# Designing a minibinder for polyketide cyclase from candidate division MSBL1

Target sequence: MKVVEEKIDIYAPREKVWNYLVDQKRAEDWDPGVDHVEYLSDKRKGEGTKTLYRTKRVFGKELEFVMDIKKWKENDEIEFVDKLEDEVFGFKKIYGDWILEKLDKGTEFTWEFGFVVDSLRKRFMWPLLKYGTSKTTREAIEGLKETVEEGEHDQEG

Starting binder sequence: SRVATALGTVFAKYVVVDNQVSAVQKKEKKARKKGDGPKIQKRLKRYAKRRKELEKPRSVLDAQLYALADALMDEIDAAQ

In silico complex, binder last:
């Protein structure tokens, strides 16, 4: 399994960061790559929560996927699987992990992605996918940091 | 293959331009944190103009990457 990992220190309590992450509709406000979020399941918390995401265009494509939460450890970790509506560079499924660690003065947030590279298509497309995933995730976690630490002030894109 | 070679060439160019866009975006962010007076607004307009000038070739390269990636996947599928 190939991995992309991005980390950021957010100067806020772990519980505050957690609340921004689990209220997934808020991603429309903090993640510049997200265009629309919509809950598909009745439940809004815990394992089995399913949420539709539509992203802004990357490499000529808008993506739609359903995020399916697989593990929920309050204030600590969410494991999930993103099931893509249309495959991206041969991938239909992307594994995700949101991890919070308490620091002396804040929270370390880690966003980890897992990709199963089990075909020639995926192998040749991997460098593009790795680049795009790393860049968009870096932008997302920087947006999360800014939103959590200072709210919705002065950021212009 | 010819498609694979072209994809690699366009990808390298895309990364260069994309890094240039990111560098300008960093300058915009730093300037915005300094305030919103007339001098800052003039600086922000210059940065926005430069960013938009870079975003045009990045958009062309992005479309080329998409088309070449699709073509390469078709070649791989046909060879299997």
């Amino acid at each position: 399994m190939k991995v992309v990992e991005e980390k950021i220190d957010i100067y806020a309590p772990r519980e505050k960061v957690w609340n921004y992450l689990v209220d997934q509709k808020r991603a429309e406000d903090w993640d510049p790559g997200v265009d629309h979020v919509e809950y598909l399941s009745d439940k809004r918390k815990g394992e089995g929560t399913k949420t539709l995401y539509r992203t802004k265009r990357v490499f000529g494509k808008e993506l739609e996927f359903v995020m399916d939460i697989k593990k929920w450890k309050e204030n600590d970790e969410i494991e999930f699987v993103d099931k893509l509506e249309d495959e991206v560079f041969g991938f239909k499924k992307i594994y995700g992990d949101w991890i919070l660690e308490k620091l002396d003065k804040g929270t370390e947030f880690t966003w980890e992605f897992g990709f199963v590279v089990d075909s020639l298509r995926k192998r040749f497309m991997w460098p593009l996918l790795k680049y795009g995933t790393s860049k968009t995730t870096r932008e997302a976690i920087e947006g999360l940091k800014e939103t959590v630490e200072e709210g919705e002030h002065d950021q212009e894109g | 293959s010819r498609v694979a070679t072209a994809l690699g060439t366009v990808f390298a160019k895309y990364v260069v331009v994309d890094n240039q866009v990111s560098a300008v975006q960093k300058k915009e962010k730093k300037a915005r944190k300094k305030g919103d007076g007339p001098k800052i607004q003039k600086r922000l307009k210059r940065y926005a103009k430069r960013r938009k000038e870079l975003e045009k070739p990045r958009s062309v390269l992005d479309a080329q990457l998409y088309a070449l990636a699709d073509a390469l996947m078709d070649e791989i599928d046909a060879a299997q």

However plausible they look, all structures and binding effects here are computed predictions, not measurements.

## Trial 1: Asp77Glu

Asp77, on the binder's second helix, forms a salt bridge with the target's Arg121. True or false: Asp77Glu binds less tightly than the parent sequence, meaning the best design so far.

Prediction: True, it binds less tightly. Glutamate keeps the salt bridge, so the contacts don't explain the drop, though its longer, more flexible side chain may cost more to hold still.

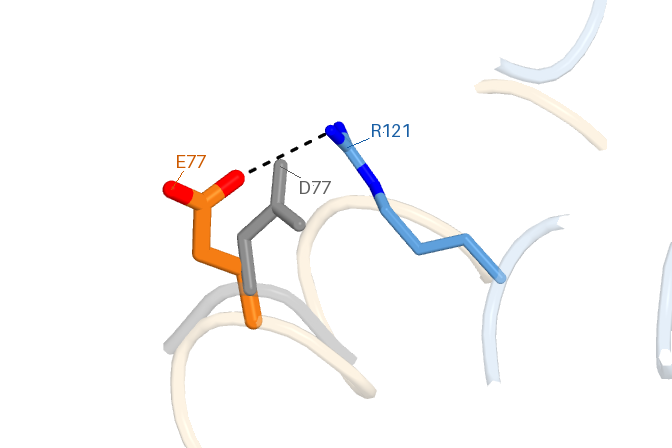
Asp77Glu beside the target's Arg121, with the old side chain in gray, the new one in orange and target residues in blue. Only one of the repeated predictions is pictured each time, with dashes for its possible hydrogen bonds; a bond that most other predictions lack is treated as absent in the text.

## Trial 2: Tyr66Asp

The binder's Tyr66, on the second helix, rests against the target's Phe59 and Lys61. Assuming Tyr66Asp were built, would it beat the parent sequence?

Prediction: Probably not; it would fall far short. No reliable bound arrangement emerges. A small, charged aspartate is likely a poor substitute for a ring covering Phe59.

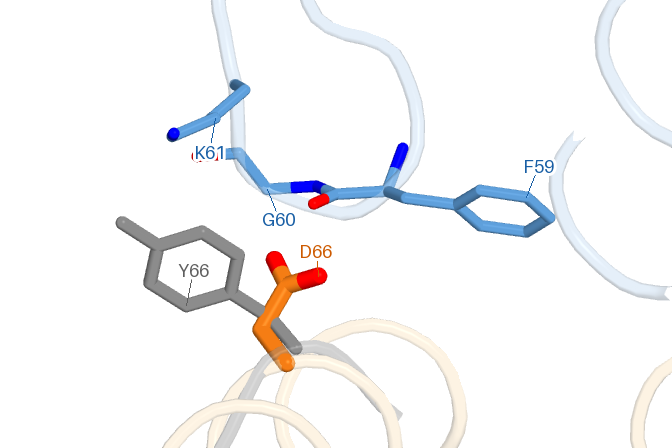
Tyr66Asp laid onto the parent's pose, with target residues Phe59, Gly60 and Lys61.

## Trial 3: Asp77Arg

This replacement reverses the binder's charge opposite the target's Arg121. Is binding preserved, improved, or reduced?

Prediction: Sharply reduced. The binder's placement becomes uncertain, plausibly because two positive side chains now repel where opposite charges attracted.

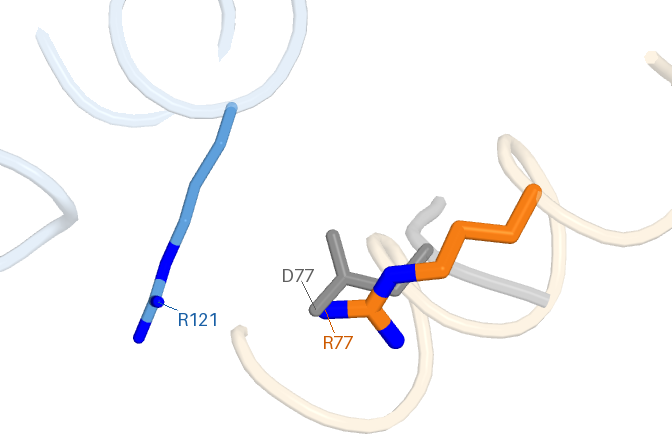
Asp77Arg near the target's Arg121.

## Trial 4: Ile76Ser

Ile76, near the end of the binder's second helix, nestles against the target's Leu120, Arg121 and Phe124. Should Ile76Ser be considered a gain-of-binding variant?

Prediction: No, it loses a great deal of binding. The complex has no dependable structure. Serine is probably too small and polar to cover this largely greasy patch.

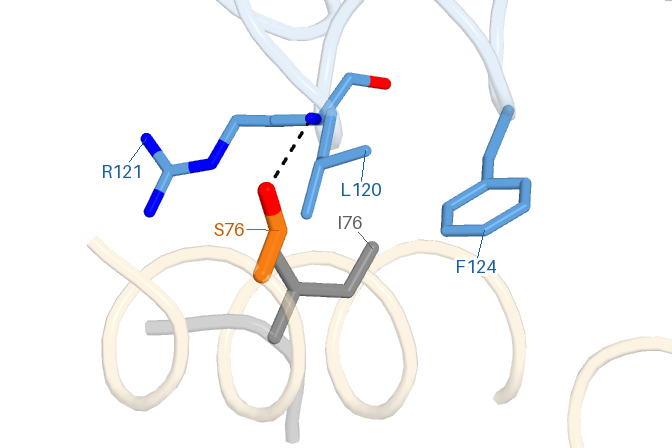
Ile76Ser with the target's Leu120, Arg121 and Phe124.

## Trial 5: Leu7Ala

Leu7, on the binder's first helix, only grazes the target's Met125 and Leu128. What does Leu7Ala do to the strength of the complex?

Prediction: It weakens it greatly, leaving the binding geometry unresolved. Such light contacts hardly explain that; leucine may also brace the binder's own helices.

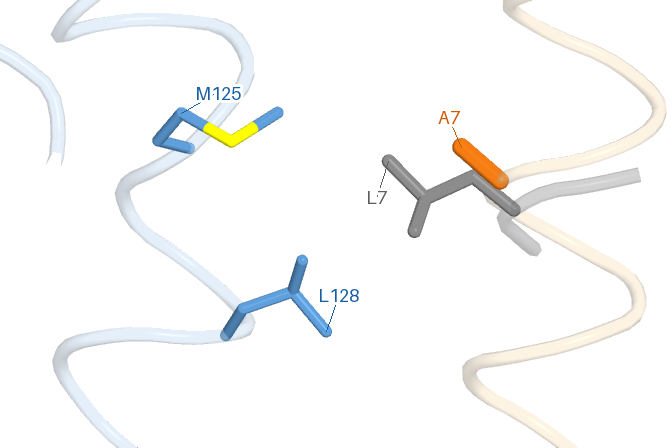
Leu7Ala with the target's Met125 and Leu128.

## Trial 6: Phe11Tyr

The binder's Phe11, on the first helix, lies against the target's Leu128 and Tyr131. Does Phe11Tyr make the binder stickier?

Prediction: No, much less sticky. No convincing docked structure appears. The added hydroxyl may crowd the site or become buried without a hydrogen-bond partner.

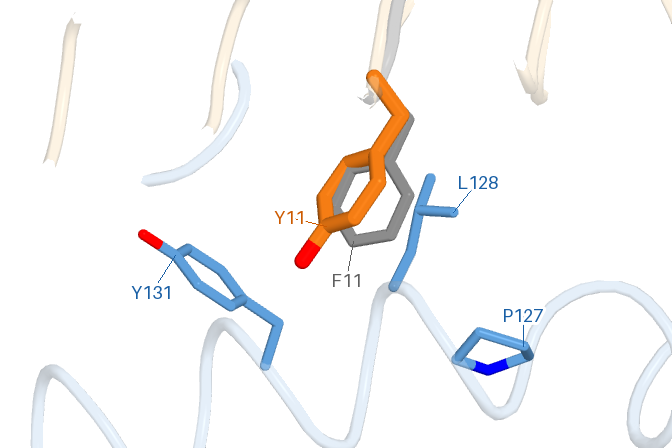
Phe11Tyr superimposed on the parent's pose, with target residues Pro127, Leu128 and Tyr131.

## Trial 7: Ala69Leu

Ala69, on the binder's second helix, touches the target's Phe89. True or false: Ala69Leu binds less tightly than the parent sequence.

Prediction: True, binding is weaker. The variant's position on the target is unclear. Leucine suits aromatic neighbors chemically, but there may be room for little more than alanine's methyl group.

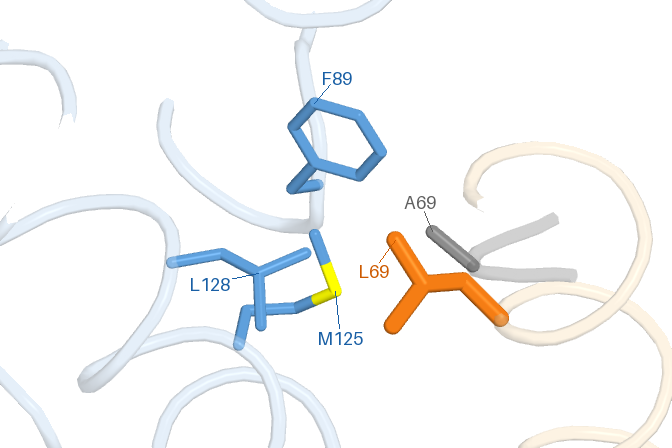
Ala69Leu among the target's Phe89, Met125 and Leu128.

## Trial 8: Ala69Thr

Threonine is a smaller step up from the binder's alanine facing the target's Phe89. If Ala69Thr were built, would it outdo the parent sequence?

Prediction: Probably not; it would fall short. Again the docking is uncertain. Both results suggest a tight space, and threonine is also more polar and less suited to helices than alanine.

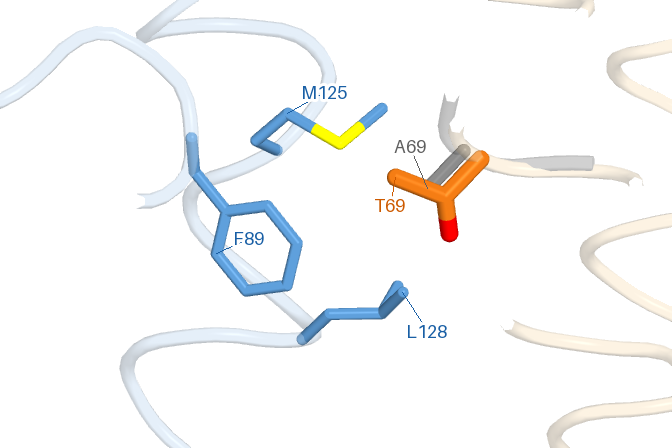
Ala69Thr among the target's Phe89, Met125 and Leu128.

## Trial 9: Ile76Asp

Here a negative charge replaces the binder's isoleucine against the target's Leu120, Arg121 and Phe124. Is binding preserved, improved, or reduced?

Prediction: Greatly reduced, with no trustworthy bound structure. Although Arg121 is nearby, aspartate fares badly just as serine does, suggesting that this spot needs nonpolar bulk.

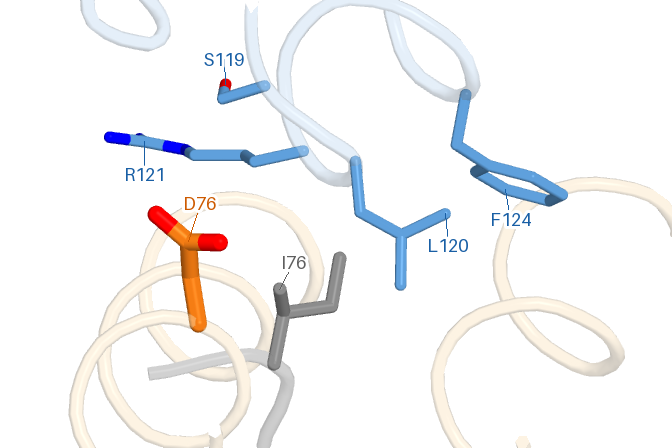
Ile76Asp with the target's Ser119, Leu120, Arg121 and Phe124.

## Trial 10: Phe11Ile

This replacement swaps the binder's ring against the target's Leu128 and Tyr131 for a branched hydrocarbon. Does Phe11Ile count as a gain-of-binding variant?

Prediction: No, it loses binding heavily. Where it would sit is unclear. Being hydrophobic seems insufficient, perhaps because isoleucine lacks phenylalanine's reach and flat face.

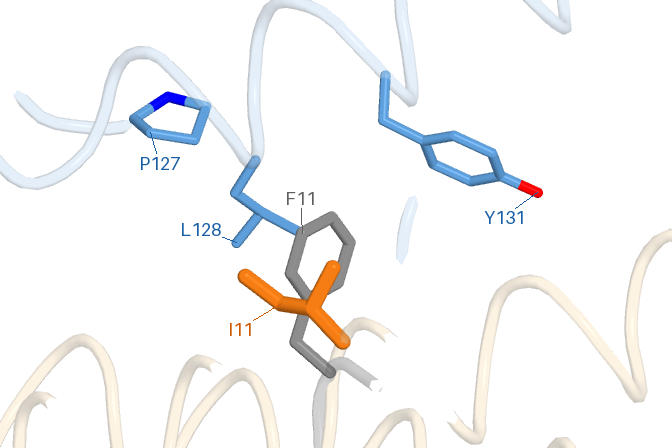
Phe11Ile with the target's Pro127, Leu128 and Tyr131.

## Trial 11: Asp77Gln

The binder's Asp77, which pairs with the target's Arg121, becomes a neutral amide. What does this do to the strength of the complex?

Prediction: It weakens it severely, and no well-defined arrangement remains. Similarly sized glutamate does less harm, which points to the negative charge as the important feature.

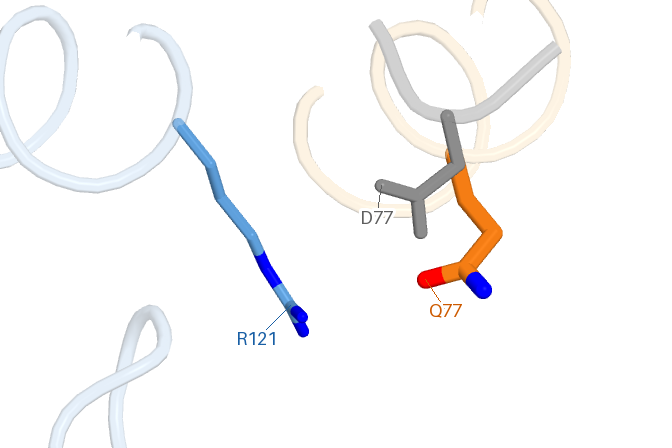
Asp77Gln near the target's Arg121.

## Trial 12: Leu7Val

Valine shortens the binder side chain that brushes the target's Met125 and Leu128. Does Leu7Val make the binder stickier?

Prediction: No, less sticky. Val7 packs against the target's Leu128, as the binder's Leu65 now does too, so the contacts don't account for the loss. With valine costing less than alanine, side-chain size seems to matter here.

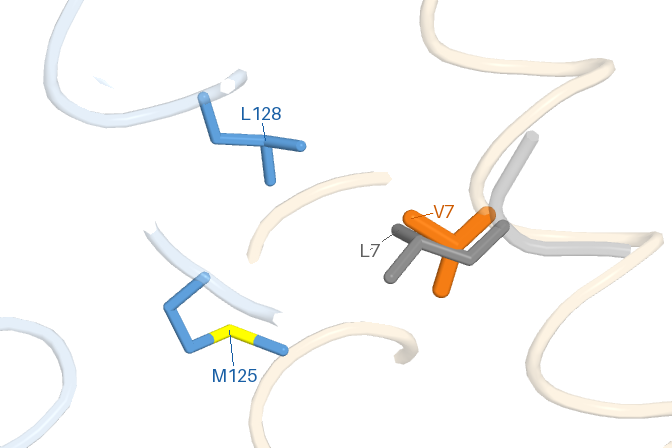
Leu7Val with the target's Met125 and Leu128.

## Trial 13: Lys26Arg

Lys26, on the binder's first helix, has no lasting contact with the target. True or false: Lys26Arg binds less tightly than the parent sequence.

Prediction: False; it binds far more tightly and becomes the new parent sequence. Arginine makes no consistent target contact either, but the binder's Tyr66 now reaches the target's Phe89. The effect may be indirect, perhaps through steadier helices, and the contacts leave its size unexplained.

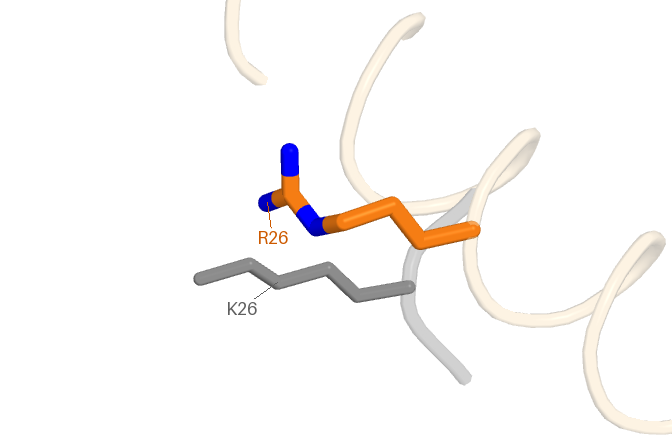
Lys26Arg, with no target residue close enough to be drawn.

## Trial 14: Phe11Leu

In the new parent sequence, the binder's Phe11 touches the target's Pro127, Leu128 and Tyr131. Assuming Phe11Leu were built, would it bind better?

Prediction: Probably not; it would lag far behind. Leucine keeps Pro127 and Leu128 but loses Tyr131. Taken with tyrosine and isoleucine, this suggests the site favors a plain aromatic ring that can reach Tyr131.

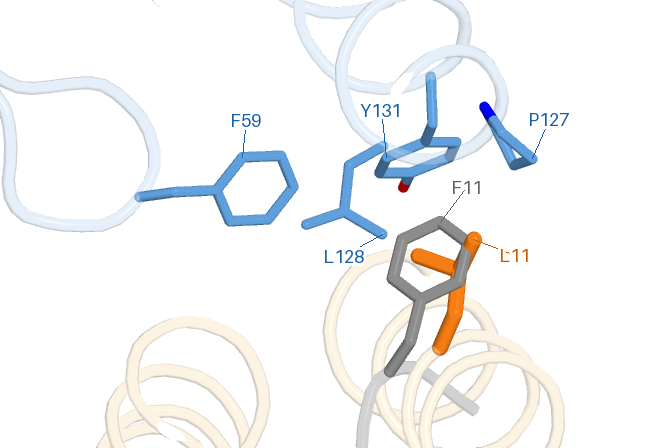
Phe11Leu with the target's Phe59, Pro127, Leu128 and Tyr131.

## Trial 15: Leu65Ile

Leu65, on the binder's second helix, leans on the target's Phe59. Is binding preserved, improved, or reduced following Leu65Ile?

Prediction: Improved, so the replacement joins Lys26Arg in the parent sequence. Isoleucine keeps Phe59 and adds the target's Leu128, although the binder's Asp18 stops packing against the target's Tyr131. Moving the side chain's branch point probably helps it span the two nonpolar residues.

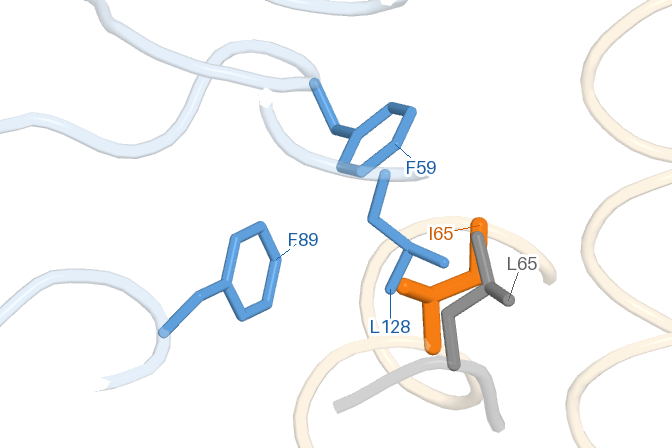
Leu65Ile with the target's Phe59, Phe89 and Leu128.

## Trial 16: Asp62Ala

The binder's Asp62, on the second helix, initially hydrogen-bonds to the backbone of the target's Phe59 and Gly60, but in the current parent sequence it only packs against Phe59. Should Asp62Ala be considered a gain-of-binding variant?

Prediction: Yes, it gains binding and is kept. Alanine retains the Phe59 contact. It probably spares the cost of stripping water from an unpaired charge, and it favors helix formation.

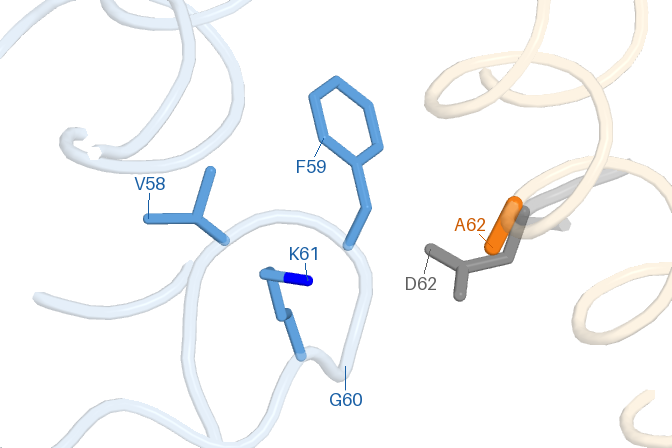
Asp62Ala with the target's Val58, Phe59, Gly60 and Lys61.

## The resulting design

The best design carries Lys26Arg, Leu65Ile and Asp62Ala. It is predicted to bind far better than the starting binder, with a confidently modelled interface.

Final sequence: SRVATALGTVFAKYVVVDNQVSAVQRKEKKARKKGDGPKIQKRLKRYAKRRKELEKPRSVLAAQIYALADALMDEIDAAQ

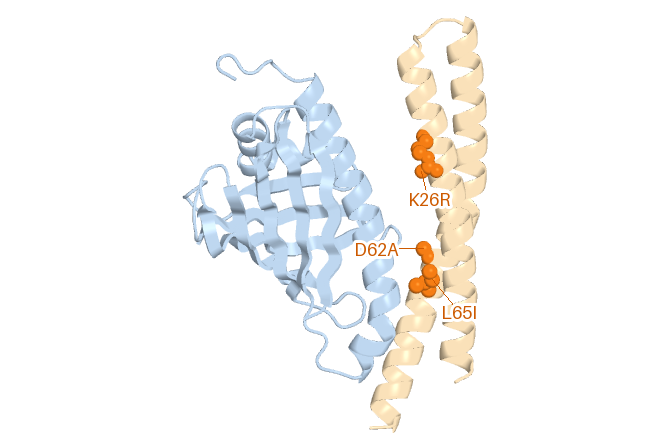
The whole final complex, with the target in pale blue, the binder in pale orange and side chains that differ from the start as orange spheres.

## What this target wants from a binder

The predictions favor a closely fitted hydrophobic core. On the binder's first helix, that means phenylalanine at 11, against the target's Phe59, Leu128 and Tyr131, and leucine at 7. On the second, it means alanine at 62, isoleucine at 65 and tyrosine at 66 around the target's Phe59, small alanine at 69 against Phe89 and Met125, and nonpolar isoleucine at 76 against Leu120, Arg121 and Phe124.

Among charged residues, the predictions favor aspartate at binder position 77, paired with the target's Arg121, and arginine at 26, for reasons that remain unclear.

Other modelled contacts go untested. The binder's Tyr14, Val15, Leu72 and Met73 extend the core, its Asp18 and Ser22 meet the target's Lys135, and its Lys29 pairs with the target's Glu146.

The predictions argue against shrinking binder residue 7, enlarging 69, putting aspartate at 66 or small polar residues at 76, and removing or reversing the charge at 77. At 11, even close relatives of phenylalanine are expected to cost a great deal of binding.